User: The target is prophage minor tail protein Z (GPZ) from Desulfoluna spongiiphila.

Target sequence: MAGLQTAMSGIKNGTERVLTQAINATVKTMKTQTRMRIGNELNLTAARISKDLTTKKASFGHLSGAVIARGRPVGLVSFGAKKYGGGRGKGIAVKVKRSGSRAKLKHAFILDGMRGNTPGSRGNRQVFFRQMKGGKRVARYQVRTLHGPRIEDIFASDKVRKPLETQAAHLLARNIDKGIADTLRRFG

Starting minibinder: MDKEVALYQVKLPDGRGVLAFLYMSKKEKEEFKKKYPKVKFVPFPFSKEISKKLKEFYKKLKKKK

Folding the sequences together gives this model.
Amino acid sequence: MAGLQTAMSGIKNGTERVLTQAINATVKTMKTQTRMRIGNELNLTAARISKDLTTKKASFGHLSGAVIARGRPVGLVSFGAKKYGGGRGKGIAVKVKRSGSRAKLKHAFILDGMRGNTPGSRGNRQVFFRQMKGGKRVARYQVRTLHGPRIEDIFASDKVRKPLETQAAHLLARNIDKGIADTLRRFG
Amino acid sequence: MDKEVALYQVKLPDGRGVLAFLYMSKKEKEEFKKKYPKVKFVPFPFSKEISKKLKEFYKKLKKKK
């Protein structure tokens, strides 16, 4: 990146302004499109998907932009987790994919956050799985948090990725054309 | 300077997936690919056309002095 910044030092502000604005407009739209396409595949709220999507903006001297999908698995609670069977110990129903049916997990339960934790230690509401051994519950510390797919795995899938790549290419070209035309009109 | 707009997908060392837009030369693309060996440059059919328009735009801005 330092070599790119040095090479750009002789370029007029108008060219950098056009590229910065075009990249940033493209990135803003592509974040929304990424969220929508992932939401068409996964039963997650738009807000939850957006939490794992960030952008990198272009600036003068650093003409790059990106849409970034976080590489952490999503807690199963975020996929519409509900108790089923009318009570505790009956299990949890979740719907991971929008096109699928609800899955029932007999040994899963929802537990609210731990008390006494700081915000960084996180006692957030999650779906847990209690392991059984020979039909008997094992020690309490042998529960584990259940997760669904990672946002970045869906982002990287051909079904999501290829349309986004095509759309991004056309949009960026159009935004650069628009920026050039707008700038020439003002100075013209 | 023969720079062009590039669109690429890369997986960062920490597992994040990225769809990115860069303005870089062929040499800079090769250096970038060495740093991120899993990078996949997406076909950008407008690269030559856009580079030409940017060069013409740059020349017009210089003449405005």

Every structure and outcome here is a computed prediction, with no experimental confirmation.

The first trial is Y23W/F44L. Binder Tyr23 touches target Leu19 and Leu63, sharing a backbone hydrogen bond with the latter, while binder Phe44 rests on target Ala169. These changes would impair recognition of the target. True?

Reply: True, predicted recognition is impaired, and the starting design remains the reference. The binder cannot be placed reliably, so contacts offer no explanation.

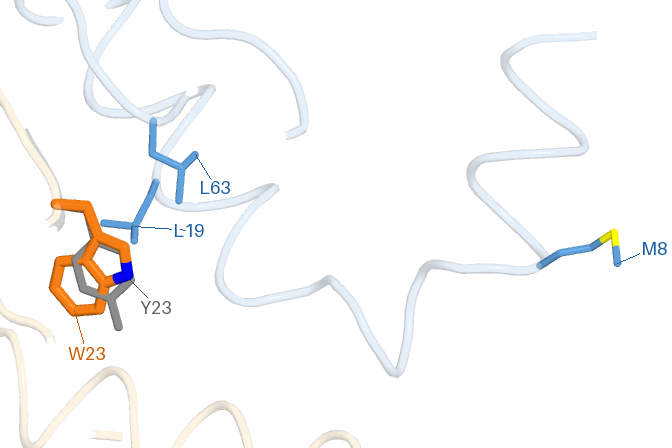
Y23W near target Met8, Leu19 and Leu63, with the old side chain gray, the new one orange and target residues blue. In every panel, a dashed line is a polar contact in that particular model; some don't hold up in repeat predictions, and the text doesn't count them.

User: Binder Gln9, on the first strand, hydrogen-bonds to target Arg161. After Q9R, how well does the design bind?

Reply: Far better, by prediction, making this the reference. Binder Arg9 forms a salt bridge with target Glu165, lies against Phe155 and Arg161, and hydrogen-bonds to the Phe155 backbone. Binder Lys11 also reaches target Glu152. Arginine's length and positive charge probably let it serve both the acidic and aromatic neighbors.

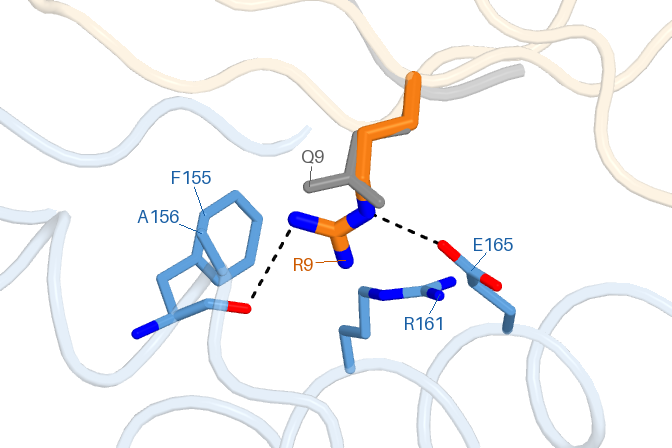
Q9R with target Phe155, Ala156, Arg161 and Glu165.

User: Binder Gly15, on the second strand, grazes target Gly71 and Glu152. Is binding up, down or flat after G15Y?

Reply: Sharply down in the prediction. The tyrosine finds no stable partner. Binder Leu19 gains contacts, but binder Arg9 and Lys11 lose target Phe155 and Glu152, respectively. The bulky ring may shift how the binder sits.

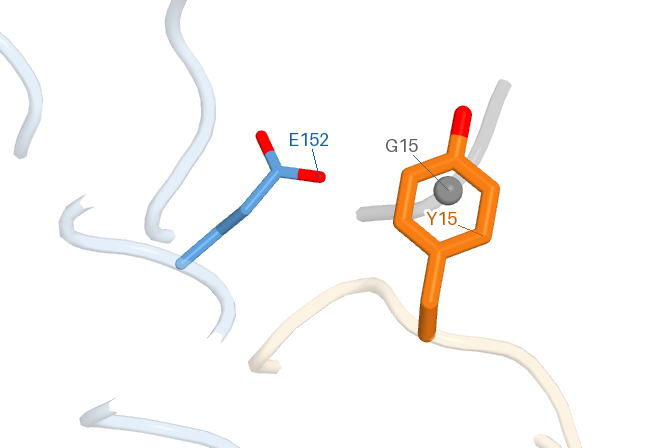
G15Y near target Glu152, with the old binder overlaid on the new pose.

User: Binder Phe46, on the second helix, contacts target Ala169, His170 and Ala173, and the binder's terminal Lys65 brushes target Ile11. Is F46L/K65L deleterious to binding?

Reply: Yes, it is predicted to be strongly deleterious. Binder Leu46 keeps only target His170, and binder Leu65 meets target Ile11. Binder Arg9 also sits near the like charge of target Arg161. Repulsion may contribute, but neither change can be blamed individually.

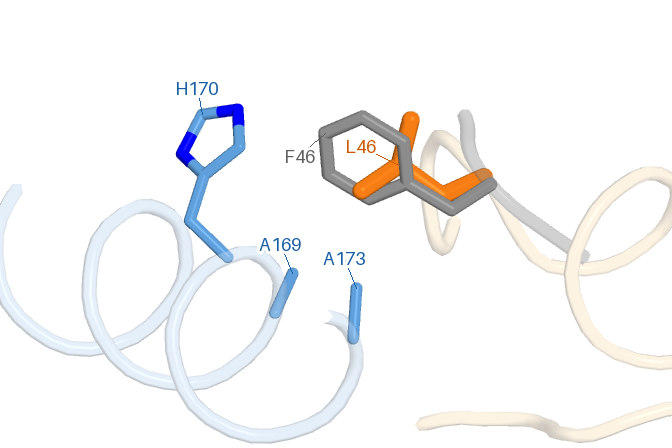
F46L with target Ala169, His170 and Ala173.

User: Binder Gly17, on the second strand, pairs backbone to backbone with target Ala69. Estimate whether G17I improves, impairs or maintains binding.

Reply: It is expected to impair binding greatly. The isoleucine keeps that pairing and touches target Glu152, Phe155 and Ala156, but binder Arg9 and Lys11 lose their hold on that patch. A side chain that branches so near the backbone may crowd them out.

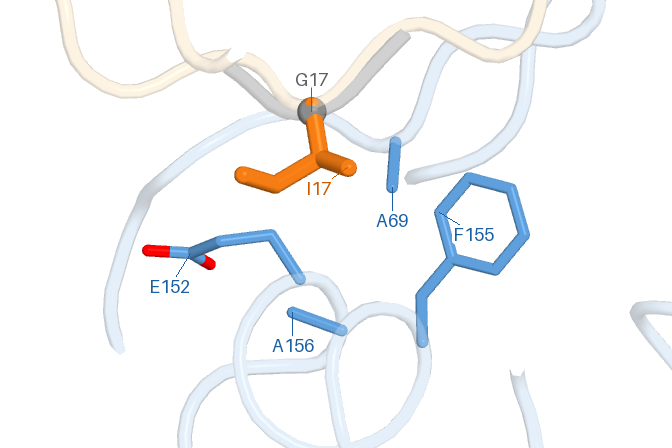
G17I with target Ala69, Glu152, Phe155 and Ala156.

User: Along that strand, binder Val18 touches target Ile68, and binder Leu19 pairs with the backbone of target Val67. V18I/L19V would impair recognition. True?

Reply: True, modelled recognition is severely impaired. Binder Ile18 takes over the bond to target Val67 and contacts Phe155 and Leu164, while binder Val19 meets target Glu165. Binder Arg9 loses target Phe155. The strand appears to slip out of register.

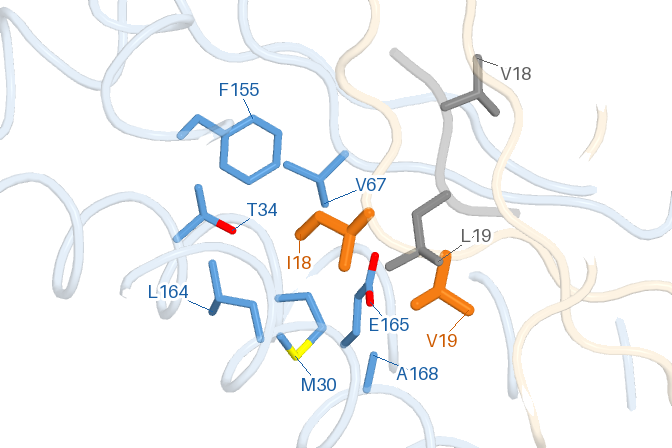
V18I/L19V near target Val67, Phe155, Leu164 and Glu165, with the old binder overlaid on the new pose.

User: Binder Phe21 nestles among target Ile23, Thr26, Val27, Ala168 and Leu172, its backbone bonding to Ser64 and Gly65. Binder Ile50 touches target Ala173 and Ile176. How well does the design bind after F21L/I50F?

Reply: Far less well, according to the prediction. No trustworthy arrangement emerges, so underfilling one site or overfilling the other is only a guess at the cause.

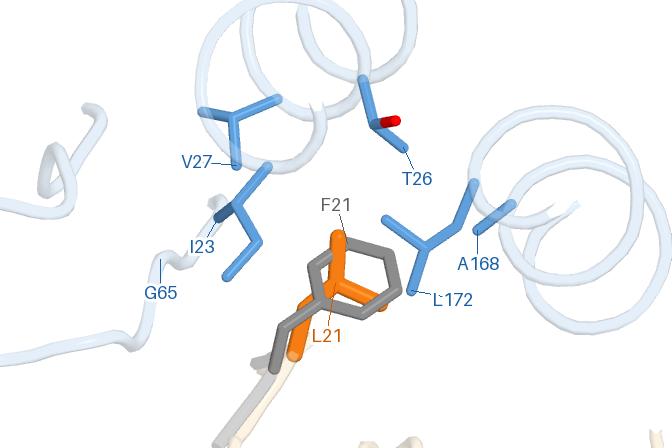
F21L with target Ile23, Thr26, Val27, Gly65, Ala168 and Leu172.

User: Binder Arg9 engages target Phe155, Arg161 and Glu165, and the binder's loop residue Phe44 covers target Ala169. Up, down or flat after R9Q/F44E?

Reply: Computed binding is far down. Binder Gln9 still bonds to the backbone of target Phe155 but lacks the salt bridge, and binder Glu44 makes no lasting contact. Losing a charge pair and losing hydrophobic cover could both matter.

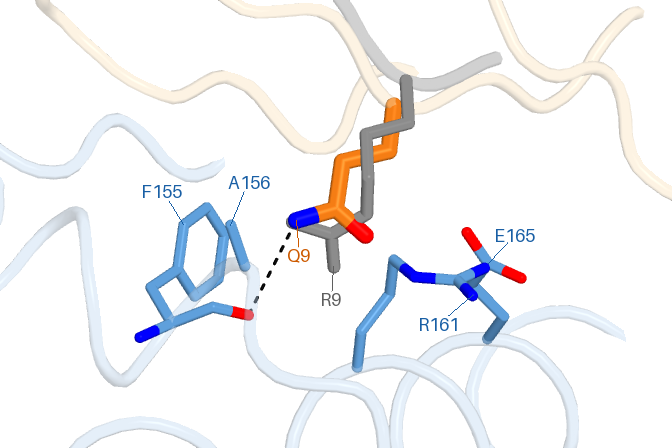
R9Q with target Phe155, Ala156, Arg161 and Glu165.

User: Binder Gly17 offers target Ala69 only a backbone hydrogen bond. Is G17N deleterious?

Reply: No, it is predicted to be neutral, and the reference stands. The asparagine keeps that bond, touches target Phe155 and hydrogen-bonds to target Glu152, which binder Lys11 releases. The gains and the loss may cancel.

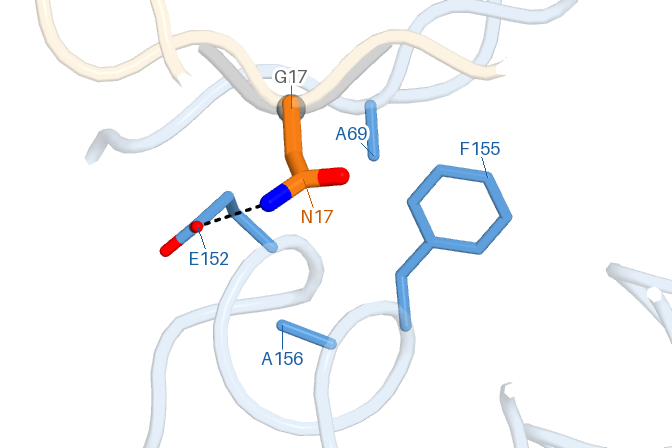
G17N with target Ala69, Glu152, Phe155 and Ala156.

User: With binder Gly17 paired to target Ala69 and binder Lys65 skimming target Ile11, does G17N/K65Q improve, impair or maintain binding?

Reply: It improves predicted binding, and both changes enter the reference. Binder Asn17 keeps the pairing and touches target Glu152 and Phe155, while binder Gln65 settles against target Ile11 and Lys12. Since G17N alone is neutral, K65Q seems to supply the gain in this setting, perhaps by seating the binder's tip.

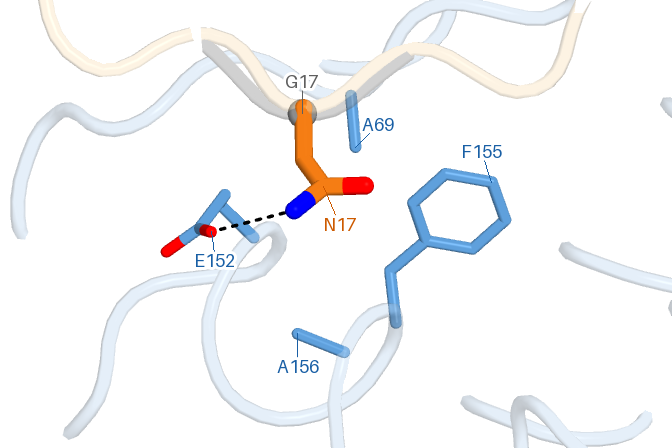
G17N beside target Ala69, Glu152, Phe155 and Ala156.

User: Binder Phe46 spans target Ala169, His170 and Ala173. Binder Lys64 leans on target Phe187 and hydrogen-bonds to its backbone. F46Q/K64R would impair recognition. True?

Reply: Not true; predicted recognition improves, and this becomes the reference. Binder Gln46 touches only target Ala173, and binder Arg64 keeps just the hydrogen bond. Binder Phe21, Phe44 and Ile50 gain target Ala66, Leu172 and Asp177, respectively. The surrounding interface may settle better, though the two changes' contributions cannot be separated.

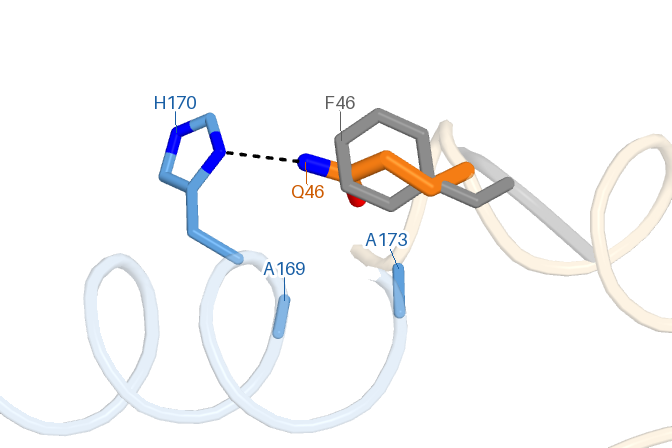
F46Q with target Ala169, His170 and Ala173.

User: Binder Ile50, on the second helix, now contacts target Ala173, Ile176 and Asp177. After I50V, how well does the design bind?

Reply: About as well as before, by prediction, so the reference stays. Valine loses target Asp177 but keeps Ala173 and Ile176, suggesting that these hydrophobic contacts suffice.

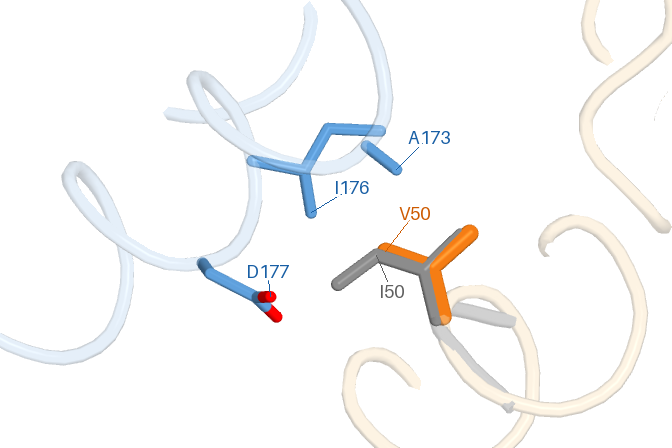
I50V with target Ala173, Ile176 and Asp177.

User: Binder Arg9 touches target Phe155 and pairs with Glu165, while binder Gly15 hardly reaches target Gly71 and Glu152. Up, down or flat after R9N/G15Y?

Reply: Steeply down, as modelled. Binder Asn9 offers target Glu165 a hydrogen bond in place of the salt bridge, and binder Tyr15 meets target Arg150. G15Y is harmful alone in an earlier reference, so the lost charge is probably not the whole explanation.

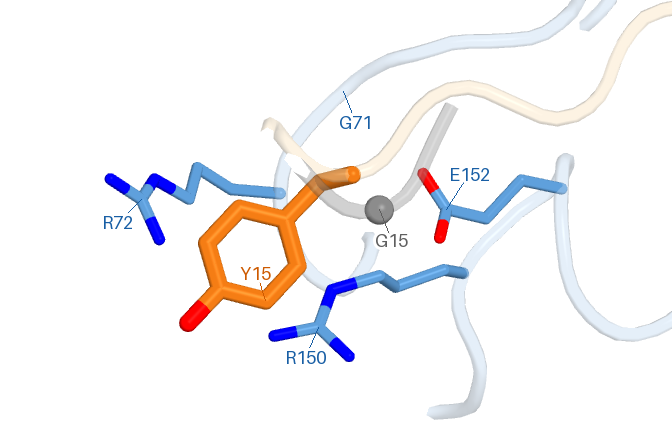
G15Y with target Gly71, Arg72, Arg150 and Glu152.

User: Binder Asn17 contacts target Ala69, Glu152 and Phe155, and binder Ile50 meets target Ala173, Ile176 and Asp177. Is N17Q/I50V deleterious?

Reply: No, the computed effect is neutral, and neither change is kept. Binder Gln17 retains those partners and adds target Ala156, while binder Val50 holds only target Ile176. Either amide seems to fit at binder position 17.

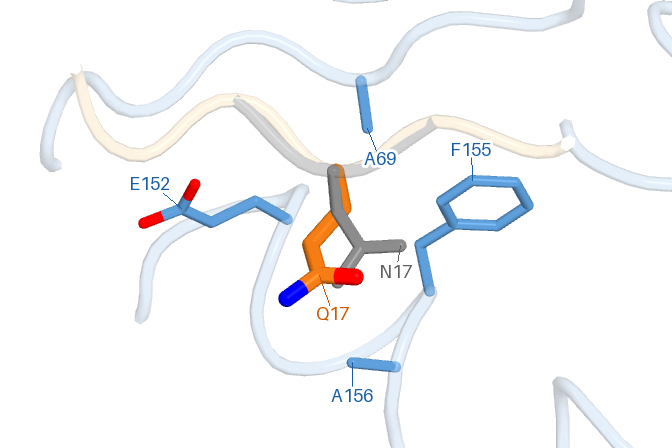
N17Q with target Ala69, Glu152, Phe155 and Ala156.

User: Binder Gln46 touches target Ala173, and binder Leu54, on the same helix, sits among target Leu19, Ile176 and Ile180. Estimate whether Q46F/L54I improves, impairs or maintains binding.

Reply: It is expected to impair binding heavily. Binder Phe46 regains target Ala169 and His170, but binder Ile54 loses target Ile180, and binder Ile50 loses target Asp177. Isoleucine's branching may fit this helical site poorly, though the restored phenylalanine could also contribute.

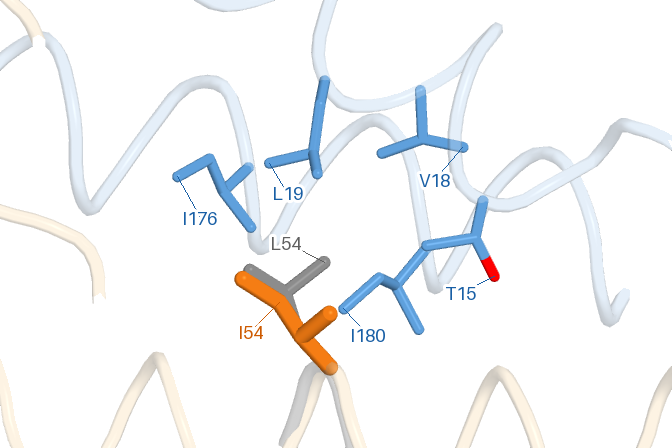
L54I with target Thr15, Val18, Leu19, Ile176 and Ile180.

User: Binder Phe44 lies against target Ala169 and Leu172. F44I would impair recognition. True?

Reply: True, predicted recognition is impaired. The isoleucine keeps only target Ala169, and binder Arg9 loses target Phe155. The aromatic ring probably provides reach that isoleucine lacks.

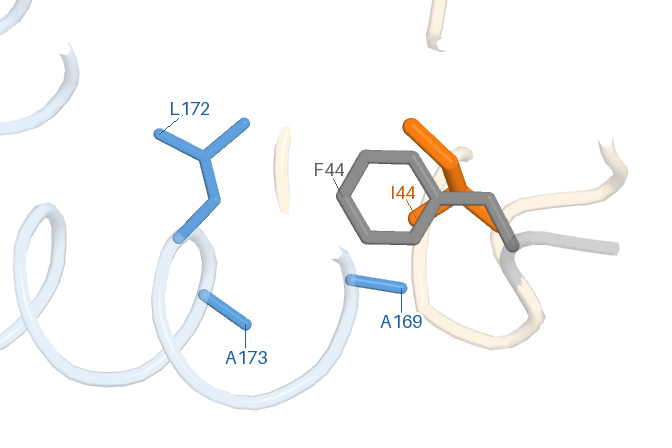
F44I with target Ala169, Leu172 and Ala173.

User: Which design is best overall, and what does this target want from a binder?

Reply: The best carries Q9R/G17N/F46Q/K64R/K65Q. It is predicted to bind far better than the start, with a confidently modelled interface.

Its sequence is: MDKEVALYRVKLPDGRNVLAFLYMSKKEKEEFKKKYPKVKFVPFPQSKEISKKLKEFYKKLKKRQ

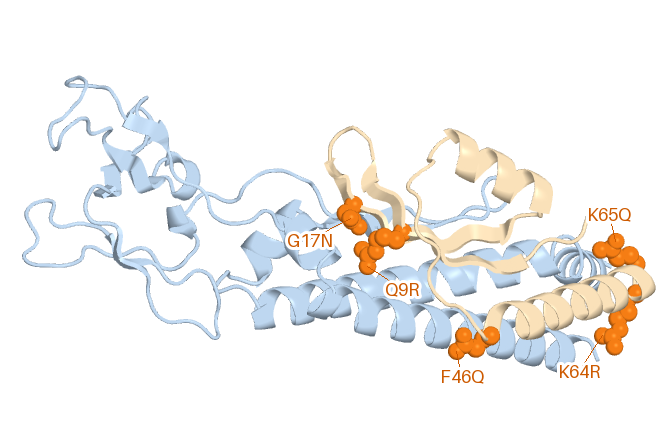
The final complex, with the target pale blue, the binder pale orange and side chains that differ from the start as orange spheres.

The predictions favor a binder strand whose residues 17, 19 and 21 pair with the backbone of target Ala69, Val67 and Gly65. Beside it, binder Arg9 gives the clearest single gain, probably through its salt bridge with target Glu165.

They also favor hydrophobic cover of the target's helices, supplied by binder Phe21, Phe44, Leu54 and isoleucine or valine at 50. Binder Phe57 adds broad contact and binder Lys53 pairs with target Asp177, though neither is varied. Glutamine is favored at binder position 65 alongside Asn17, as are Gln46 and Arg64 together.

On the binder, the predictions argue against tyrosine at 15, isoleucine at 44, and isoleucine at 17, where glycine or an amide fits. Paired changes also suggest caution about altering 18 and 19 together, shrinking Phe21 while enlarging Ile50, or giving up the charge of Arg9.